# Mutating a minibinder against a Knr4/Smi1-like protein

The target is a Knr4/Smi1-like domain-containing protein from Lachnospiraceae, and the sequence here may be one domain of it.

Target sequence: MKLSLKTNAIKSFGKTVENDIKSLEKVLNIKFPNDYKDFLLKTNGGSIPNDNTNEIVLKNIEKIINIDILYGVNTDNSCFDIEYWTKKYIDDLFEKTVIIGDSLQNGFIVMICDGNNDGVYYYDDSYYFDESNDENNVYIISNNFTEFLDMIVKR

Starting binder, 80 residues: MSKVEKLLERLIDAETFEEAIEILKEMEEELKKEYPDAEVELIINEKLGRIKLSIGNSSLKVYFPLDEEDQGKKAIILIN

This is the structural model for those sequences.
Amino acid sequence: MKLSLKTNAIKSFGKTVENDIKSLEKVLNIKFPNDYKDFLLKTNGGSIPNDNTNEIVLKNIEKIINIDILYGVNTDNSCFDIEYWTKKYIDDLFEKTVIIGDSLQNGFIVMICDGNNDGVYYYDDSYYFDESNDENNVYIISNNFTEFLDMIVKR
Amino acid sequence: MSKVEKLLERLIDAETFEEAIEILKEMEEELKKEYPDAEVELIINEKLGRIKLSIGNSSLKVYFPLDEEDQGKKAIILIN
Repeated sequence: MKLSLKTNAIKSFGKTVENDIKSLEKVLNIKFPNDYKDFLLKTNGGSIPNDNTNEIVLKNIEKIINIDILYGVNTDNSCFDIEYWTKKYIDDLFEKTVIIGDSLQNGFIVMICDGNNDGVYYYDDSYYFDESNDENNVYIISNNFTEFLDMIVKR
Repeated sequence: MSKVEKLLERLIDAETFEEAIEILKEMEEELKKEYPDAEVELIINEKLGRIKLSIGNSSLKVYFPLDEEDQGKKAIILIN
């Protein structure tokens, strides 16, 4: 119930179904972690309120990002779709990497699903931070989606 | 009707990302005048076609589709 209250703060993009998630995995050639699929089934992304709970510290550079949108599946608007953003950036992404959201600091939240570097990362595509450059603009957030979600959803 | 309300009406009818930026910059300045003690922030993301204007815990988010296949679609406005 308390976790449900935290996710109720997310202004959801509606619901999706397992077959739509499987189709997306096939299109992207990526197998999503079960915890991320569970989130998509229950919430299907959404808008995160702009308050102190949307803050994440990028420990490697000691900077803060504010999570803004978590993308979903077949949301009826391409700017909220995982597929749209992941395909748009496919040539810039590491293999087996999916764009799952964005930040107020103009970067992407990405999830690597390659088996070796699995986790949730911040891709500072816009070079918002001075630490970011052509060689180093990806920062670890968490080891999995559940840990990431727990950082931004009030309990 | 207040100046901010008139600017919101213009924003709904904005046809380009650059027009939306200009309207939101005017809205930012007006909010700073009306609420000088509030934290007012305007963040522009040209790559994502997104603009966010916040005052305190409230925000106005504008998503303007930039892809050629999305041309002619209206901007999407989210208020939190």

The site on the target is mostly loops, with some strand and helix. It mixes hydrophobic residues (F13, I69, F80, W85, L104, F108) with acidic ones (D68, D102, D125) and neutral polar ones (S47, N50, N77). The binder meets it with four strands and their adjoining loops.

All structures and outcomes here reflect a computational prediction of the interface, and none comes from an experiment. Each mutant is built on the running best, initially the starting binder, and compared with it.

## Strand 4 and the surface around target F80

I76Q+L78W ranks about the same as the starting binder and is not kept. On binder strand 4, Q76 gains a hydrogen bond to target N77 but gives up the isoleucine's contact with target F80. W78 keeps the leucine's contact with target F80, reaches target K11 and F13, and hydrogen-bonds to target S47. The binder shifts, and the wider coverage brings no net predicted gain.

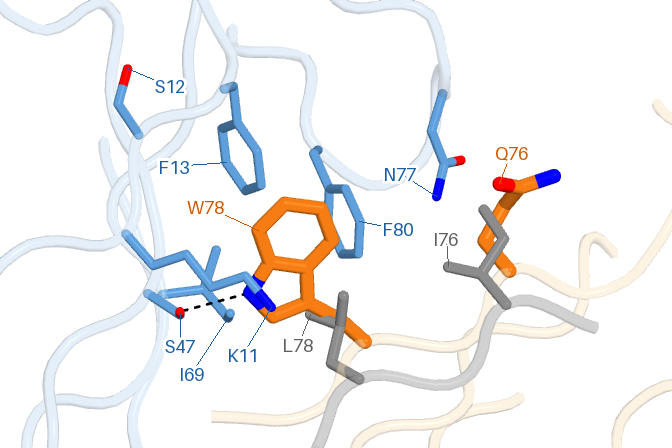
I76Q+L78W near target K11, F13, S47, N77 and F80, with old side chains in gray, new ones in orange and target residues in blue. Here and below, any dashes link polar atoms that lie close in one sampled model; the description keeps to bonds found in a majority of the models.

I76E alone is predicted to bind better and becomes the running best. The glutamate stays against target N77 and F80, adds a hydrogen bond to that asparagine and reaches target C79. As the pose adjusts, binder N45 hydrogen-bonds to the backbone of target L104. A polar tip on an aliphatic stem may suit a spot lying between an amide and an aromatic ring.

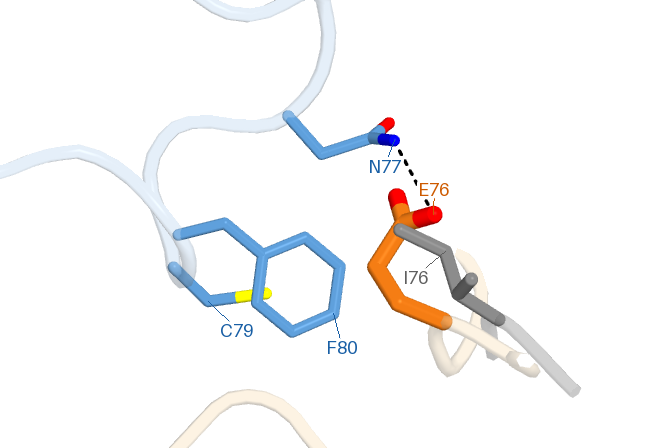
I76E beside target N77, C79 and F80.

Y63F+L66G ranks worse. On binder strand 3, removing the tyrosine hydroxyl removes a hydrogen bond to target D102, and the ring leaves target L104 while staying on target I69 and F80. In the following loop, G66 trades the leucine's contact with target W85 for a backbone hydrogen bond to target Y84. The binder moves, and either mutation could be responsible.

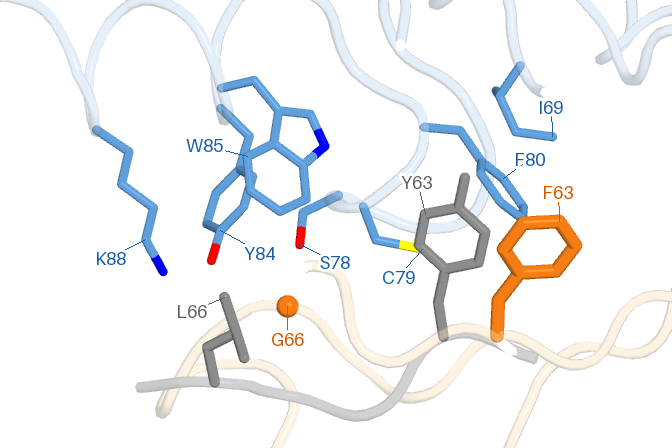
Y63F+L66G with target I69, F80, Y84 and W85.

N57T+L78Q is predicted to weaken binding. Binder loop residue N57 rests against target D51, whereas T57 only grazes target N50. Q78 hydrogen-bonds to target S47 and meets target K11, but abandons the rings of target F13 and F80 that the leucine covers. Lost hydrophobic contact is a plausible cause, though the two mutations are not separated.

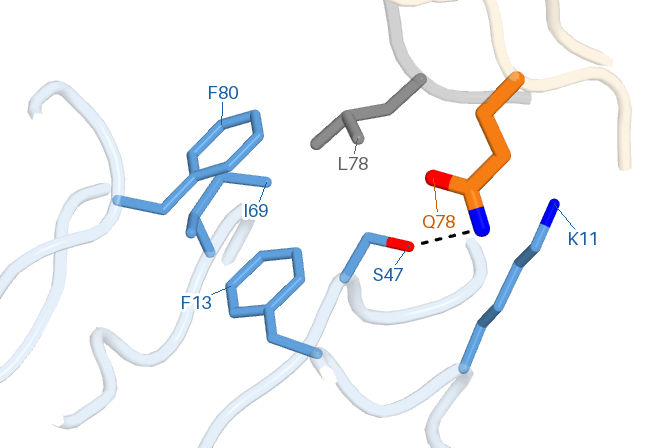
L78Q among target K11, F13, S47 and F80.

## The central strands and neighboring loops

R50Q+D70A+L78K ranks far worse. In the running best, R50 on binder strand 2 forms a salt bridge with target D102 and lies along target L104 and F108. Binder L78 covers target F13 and F80, while binder D70 only brushes target Y84. The mutant cannot be placed reliably on the target, so its contacts are unknown. Losing the salt bridge and putting a charge by the aromatic rings could both contribute.

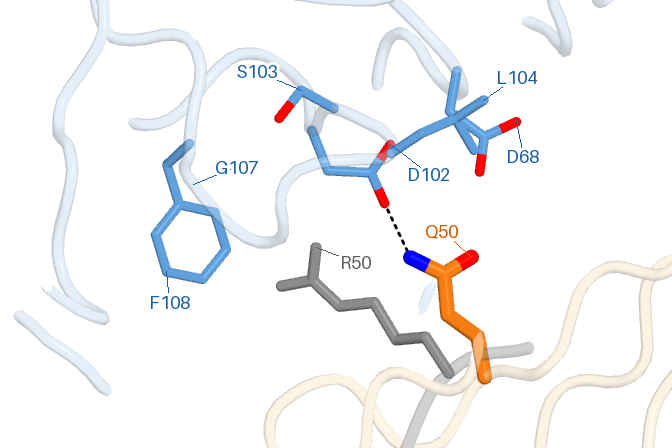
R50Q with target D68, D102, L104 and F108.

N57G+L66P is predicted to bind more tightly, and both loop mutations are carried forward. G57 replaces contact with target D51 by a backbone-to-backbone hydrogen bond with target N50. P66 keeps the leucine's contact with target W85, and binder R50 gains a hydrogen bond to target Y71. Glycine may let one loop approach more closely while proline stiffens the other, but neither can be credited alone.

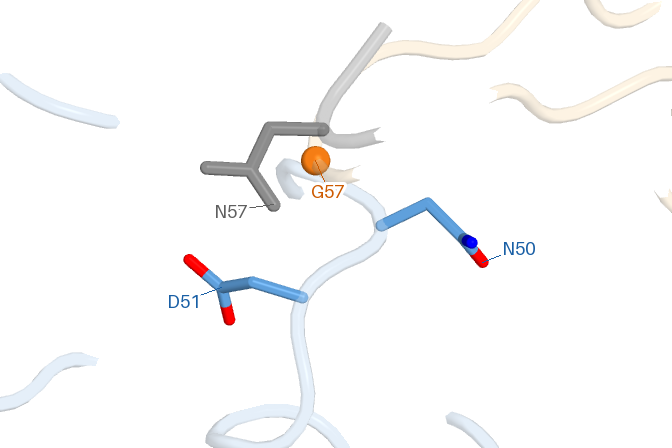
N57G next to target N50 and D51.

K61H is predicted to bind more weakly. From binder strand 3, the lysine forms a salt bridge with target D68 and hydrogen-bonds to target S47 and the backbones of target I48 and D68. Histidine hardly reaches target D68 and I69, and the binder shifts. Being shorter and mostly neutral, it probably cannot replace the ammonium group in this cluster of oxygens.

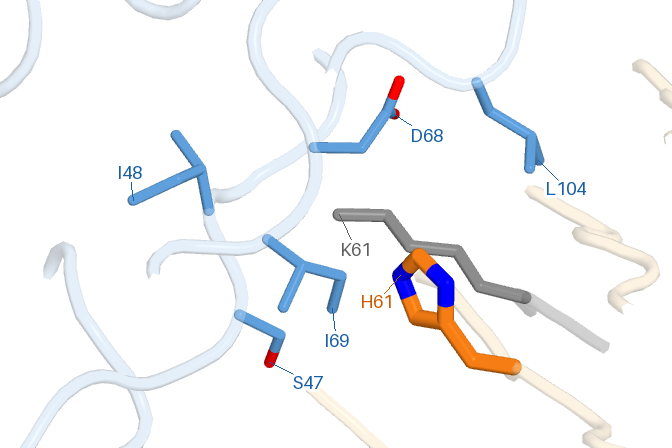
K61H facing target S47, I48, D68 and I69.

I51V+K61E+D67E also ranks worse. E61 loses the lysine's polar network and puts a negative charge where target D68 is likely to repel it. E67 loses the aspartate's salt bridge with target K88, and V51 loses a marginal contact with target L104. The charge reversal is a natural suspect, although this mutant does not isolate it.

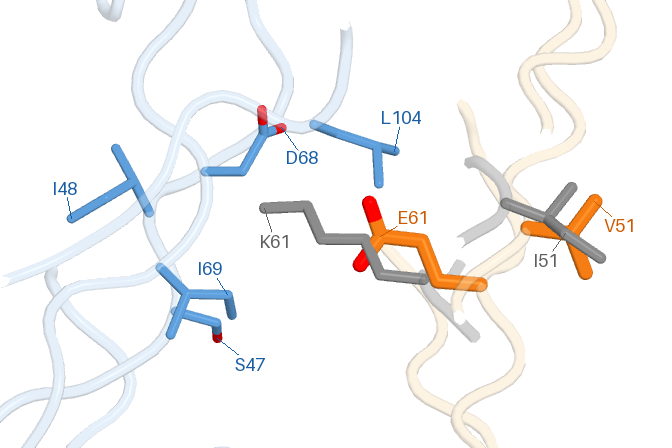
I51V+K61E with target S47, D68 and L104.

With F64M, the design is predicted to bind worse. Neither side chain at this strand 3 position makes lasting contact with the target, so direct contacts do not explain the result. Elsewhere, binder G57 loses its hydrogen bond to target N50 and binder K61 leaves target L104. The phenylalanine may support the interface indirectly, through the binder's own fold.

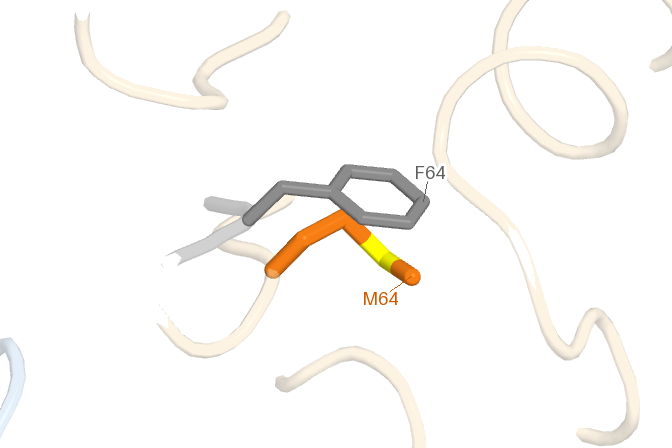
F64M, with no target residue close enough to be drawn.

R50K+L78P ranks far worse, and no dependable arrangement of the complex emerges. Lysine keeps the charge but lacks the broad guanidinium group of an arginine that engages target Y71 and D102. Proline replaces the leucine lying on target F80 and, lacking a backbone NH, may distort binder strand 4. Either change could account for the drop.

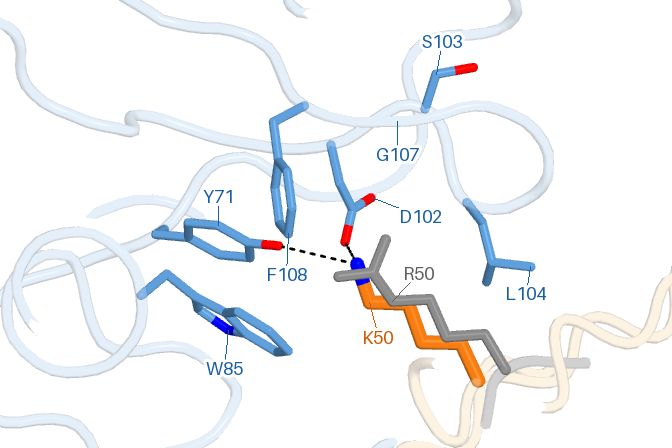
R50K near target Y71, D102, L104 and F108.

R50M, on its own, is predicted to weaken binding. Methionine retains contact with target L104 but loses the salt bridge to target D102, the hydrogen bond to target Y71 and the contact with target F108. The pose changes, and binder P66 comes away from target W85. A long nonpolar chain seems to reproduce only part of the arginine's role.

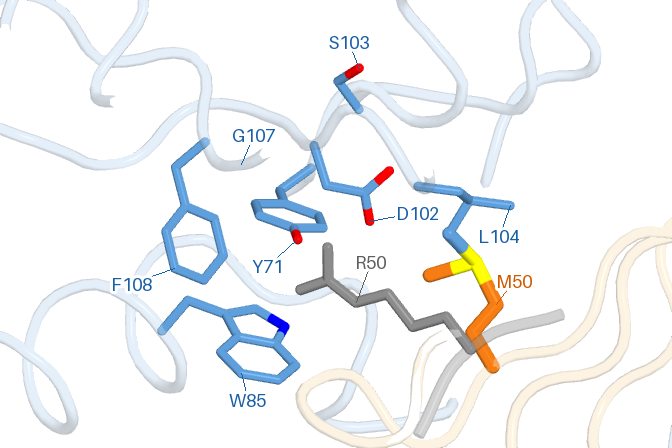
R50M with target Y71, W85, D102 and L104.

R50I is predicted to bind far more weakly than the running best. Isoleucine likewise keeps only target L104 among the arginine's partners, and in the shifted pose binder K52 loses contact with target D68. Its short, branched shape may fit less easily than flexible methionine, though the contacts at this position do not explain the larger penalty.

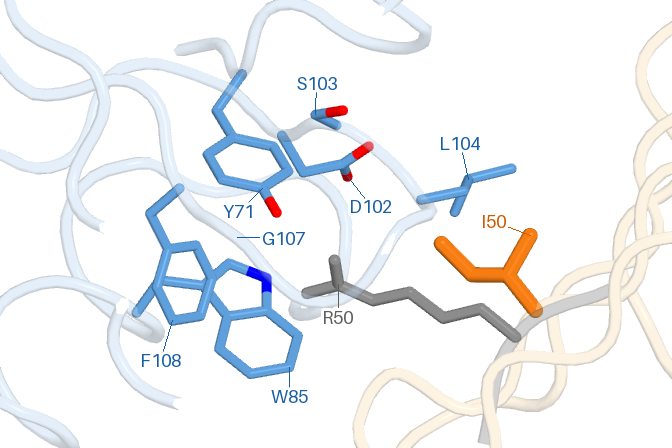
R50I beside target Y71, D102, L104 and F108.

## Strands 3 and 4 across target I69 and F80

Shortening the strand 4 leucine with L78V gives a mutant that ranks worse. The contact with target F80 disappears, the binder repositions, and the valine meets target K6 instead. Hydrophobic character alone appears insufficient here, perhaps because the side chain must also reach the aromatic surface.

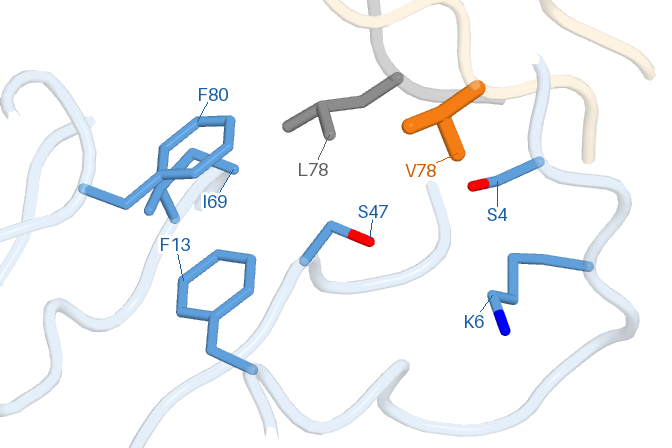
L78V with target K6, F13, S47 and F80.

K61I is predicted to bind worse. Isoleucine merely skims target I69 and can make neither the lysine's salt bridge to target D68 nor its hydrogen bonds around target S47 and I48. Together with the histidine and glutamate mutants, this suggests that the position needs a long, positively charged donor.

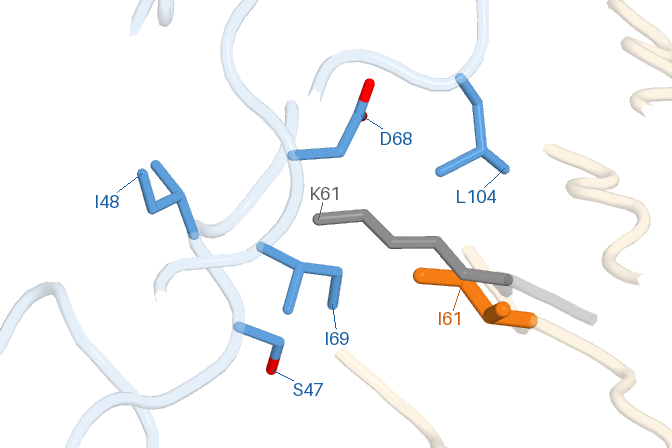
K61I near target S47, I48, D68 and I69.

Y63G is predicted to strengthen binding and joins the running best. The tyrosine's contacts with target I69, F80, D102 and L104 all go, and the glycine backbone hydrogen-bonds to target N77. Binder I43 and N45 gain contact with target L104, and binder K47 with target F108, although binder R50 loses its hydrogen bond to target Y71. Removing the ring may let the strands settle more comfortably. That would fit the earlier mutant containing Y63F, which keeps the bulk while losing the hydroxyl.

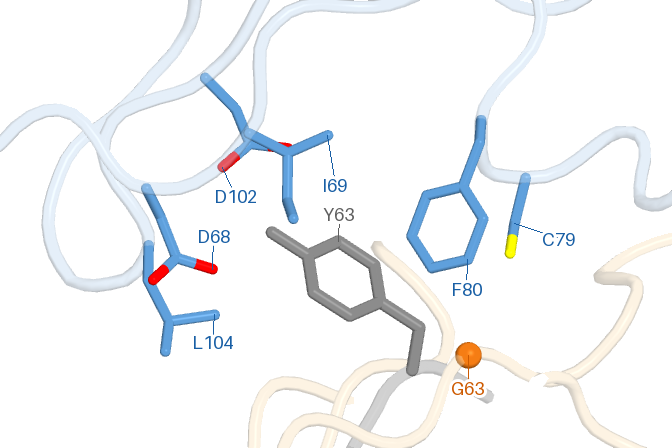
Y63G among target I69, F80, D102 and L104.

The reversion E76I ranks worse. Both side chains lie against target N77 and F80, and the contact that disappears is elsewhere, between binder D67 and target Y84. Local contacts therefore explain little, but the predictions prefer glutamate to isoleucine here in two different backgrounds.

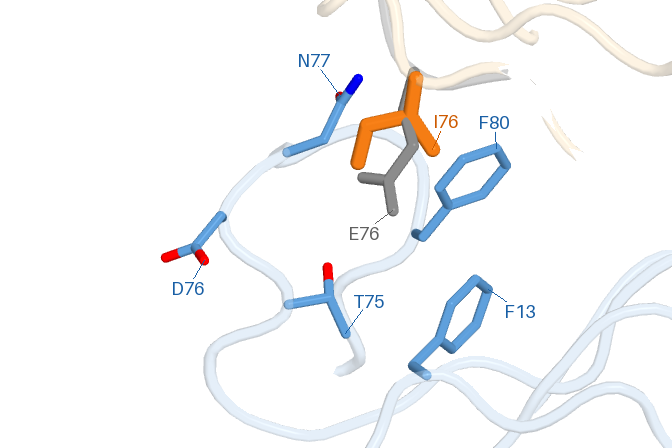
E76I beside target D76, N77 and F80.

## The loops at target W85 and the strand 4 edge

P66H is predicted to bind more weakly. Histidine keeps the proline's contacts with target C79, Y84 and W85 and adds a backbone hydrogen bond to target S78, while binder R50 loses contact with target F80. Proline's restraint on the loop may be worth more than the extra bond.

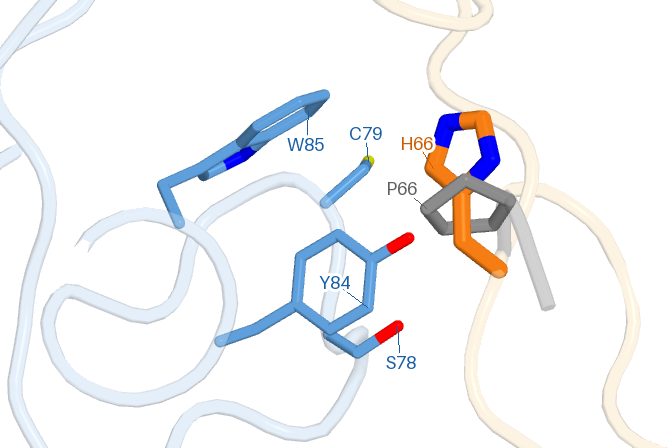
P66H with target S78, C79, Y84 and W85.

L48F+L78E ranks worse. In its binder loop, F48 keeps the leucine's contacts with target W85, D102, L104 and F108 and extends to target N106 and G107. E78 stays by target S47 but loses target F13 and F80. That loss echoes the mutant containing L78Q and may be the cause, leaving the effect of F48 itself unresolved.

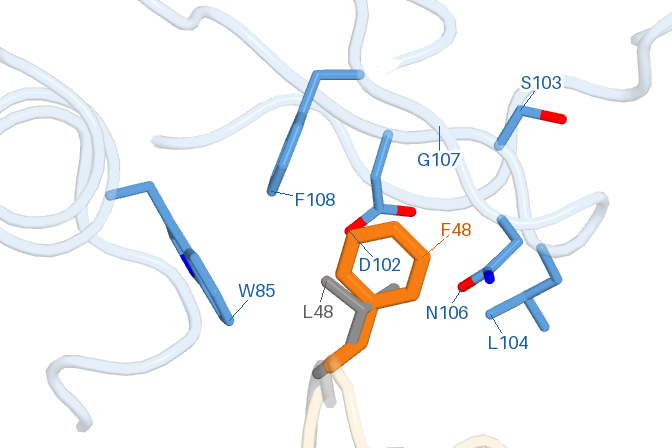
L48F among target W85, D102, L104, N106 and F108.

A38G+E76T+L78I is predicted to bind better and becomes the running best. T76 hydrogen-bonds to target N77 while staying against target F80. I78 preserves the leucine's contacts with target F13, S47 and F80 and adds target K11. Binder loop position 38 has no persistent target contact before or after. Threonine and isoleucine are beta-branched and generally suit strands, which may help, but the gain belongs to the three mutations together.

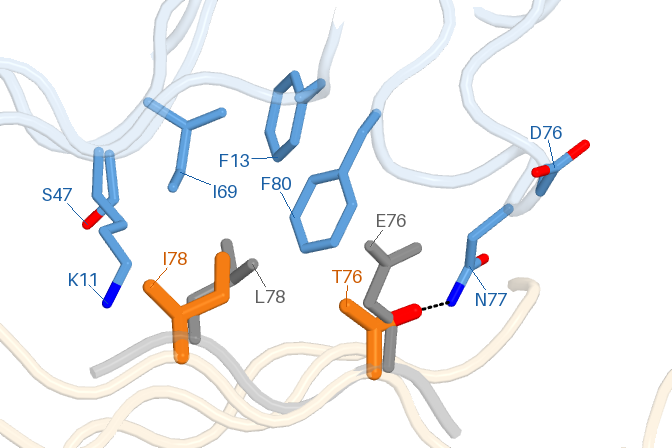
E76T+L78I with target K11, F13, S47, N77 and F80.

## The whole interface

This last mutant is the best design overall, carrying A38G+N57G+Y63G+L66P+I76T+L78I relative to the start. It ranks far better than the starting binder, and its interface is predicted with confidence.

Final sequence: MSKVEKLLERLIDAETFEEAIEILKEMEEELKKEYPDGEVELIINEKLGRIKLSIGGSSLKVGFPPDEEDQGKKATIIIN

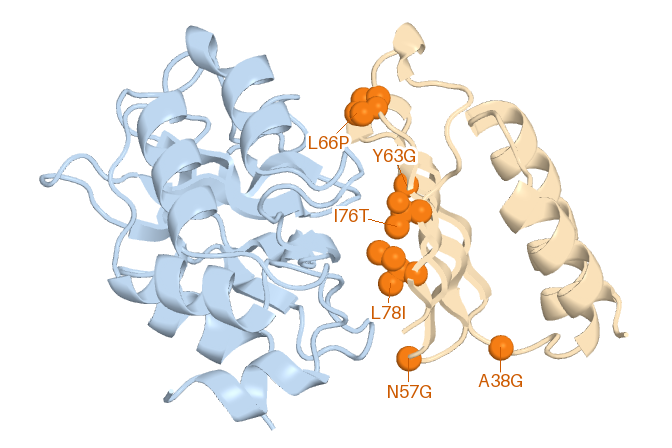
The whole final complex, with the target in pale blue, the binder in pale orange and side chains that differ from the start as orange spheres.

The predictions favor long, positive side chains facing the target's acidic center. Binder R50 forms salt bridges with target D68 and D102, and binder K61 links target D68 with target S47 and I48. Around them, binder K52 and K47 pair with target D68 and D125 respectively, and binder L48 covers target W85, L104 and F108, though none of these three is tested alone.

On binder strand 4, the predictions favor leucine or isoleucine at 78, reaching target F13 and F80, and a polar residue such as glutamate or threonine at 76, able to engage target N77 while touching target F80. They also favor glycine over tyrosine at binder position 63, phenylalanine over methionine at 64, and the loop pair G57 and P66.

The changes to avoid are replacing binder R50 or K61 with neutral or acidic residues, exchanging binder P66 for histidine, and shortening binder position 78 to valine. Polar residues and proline at 78 are also suspect, although they appear only in combined mutants.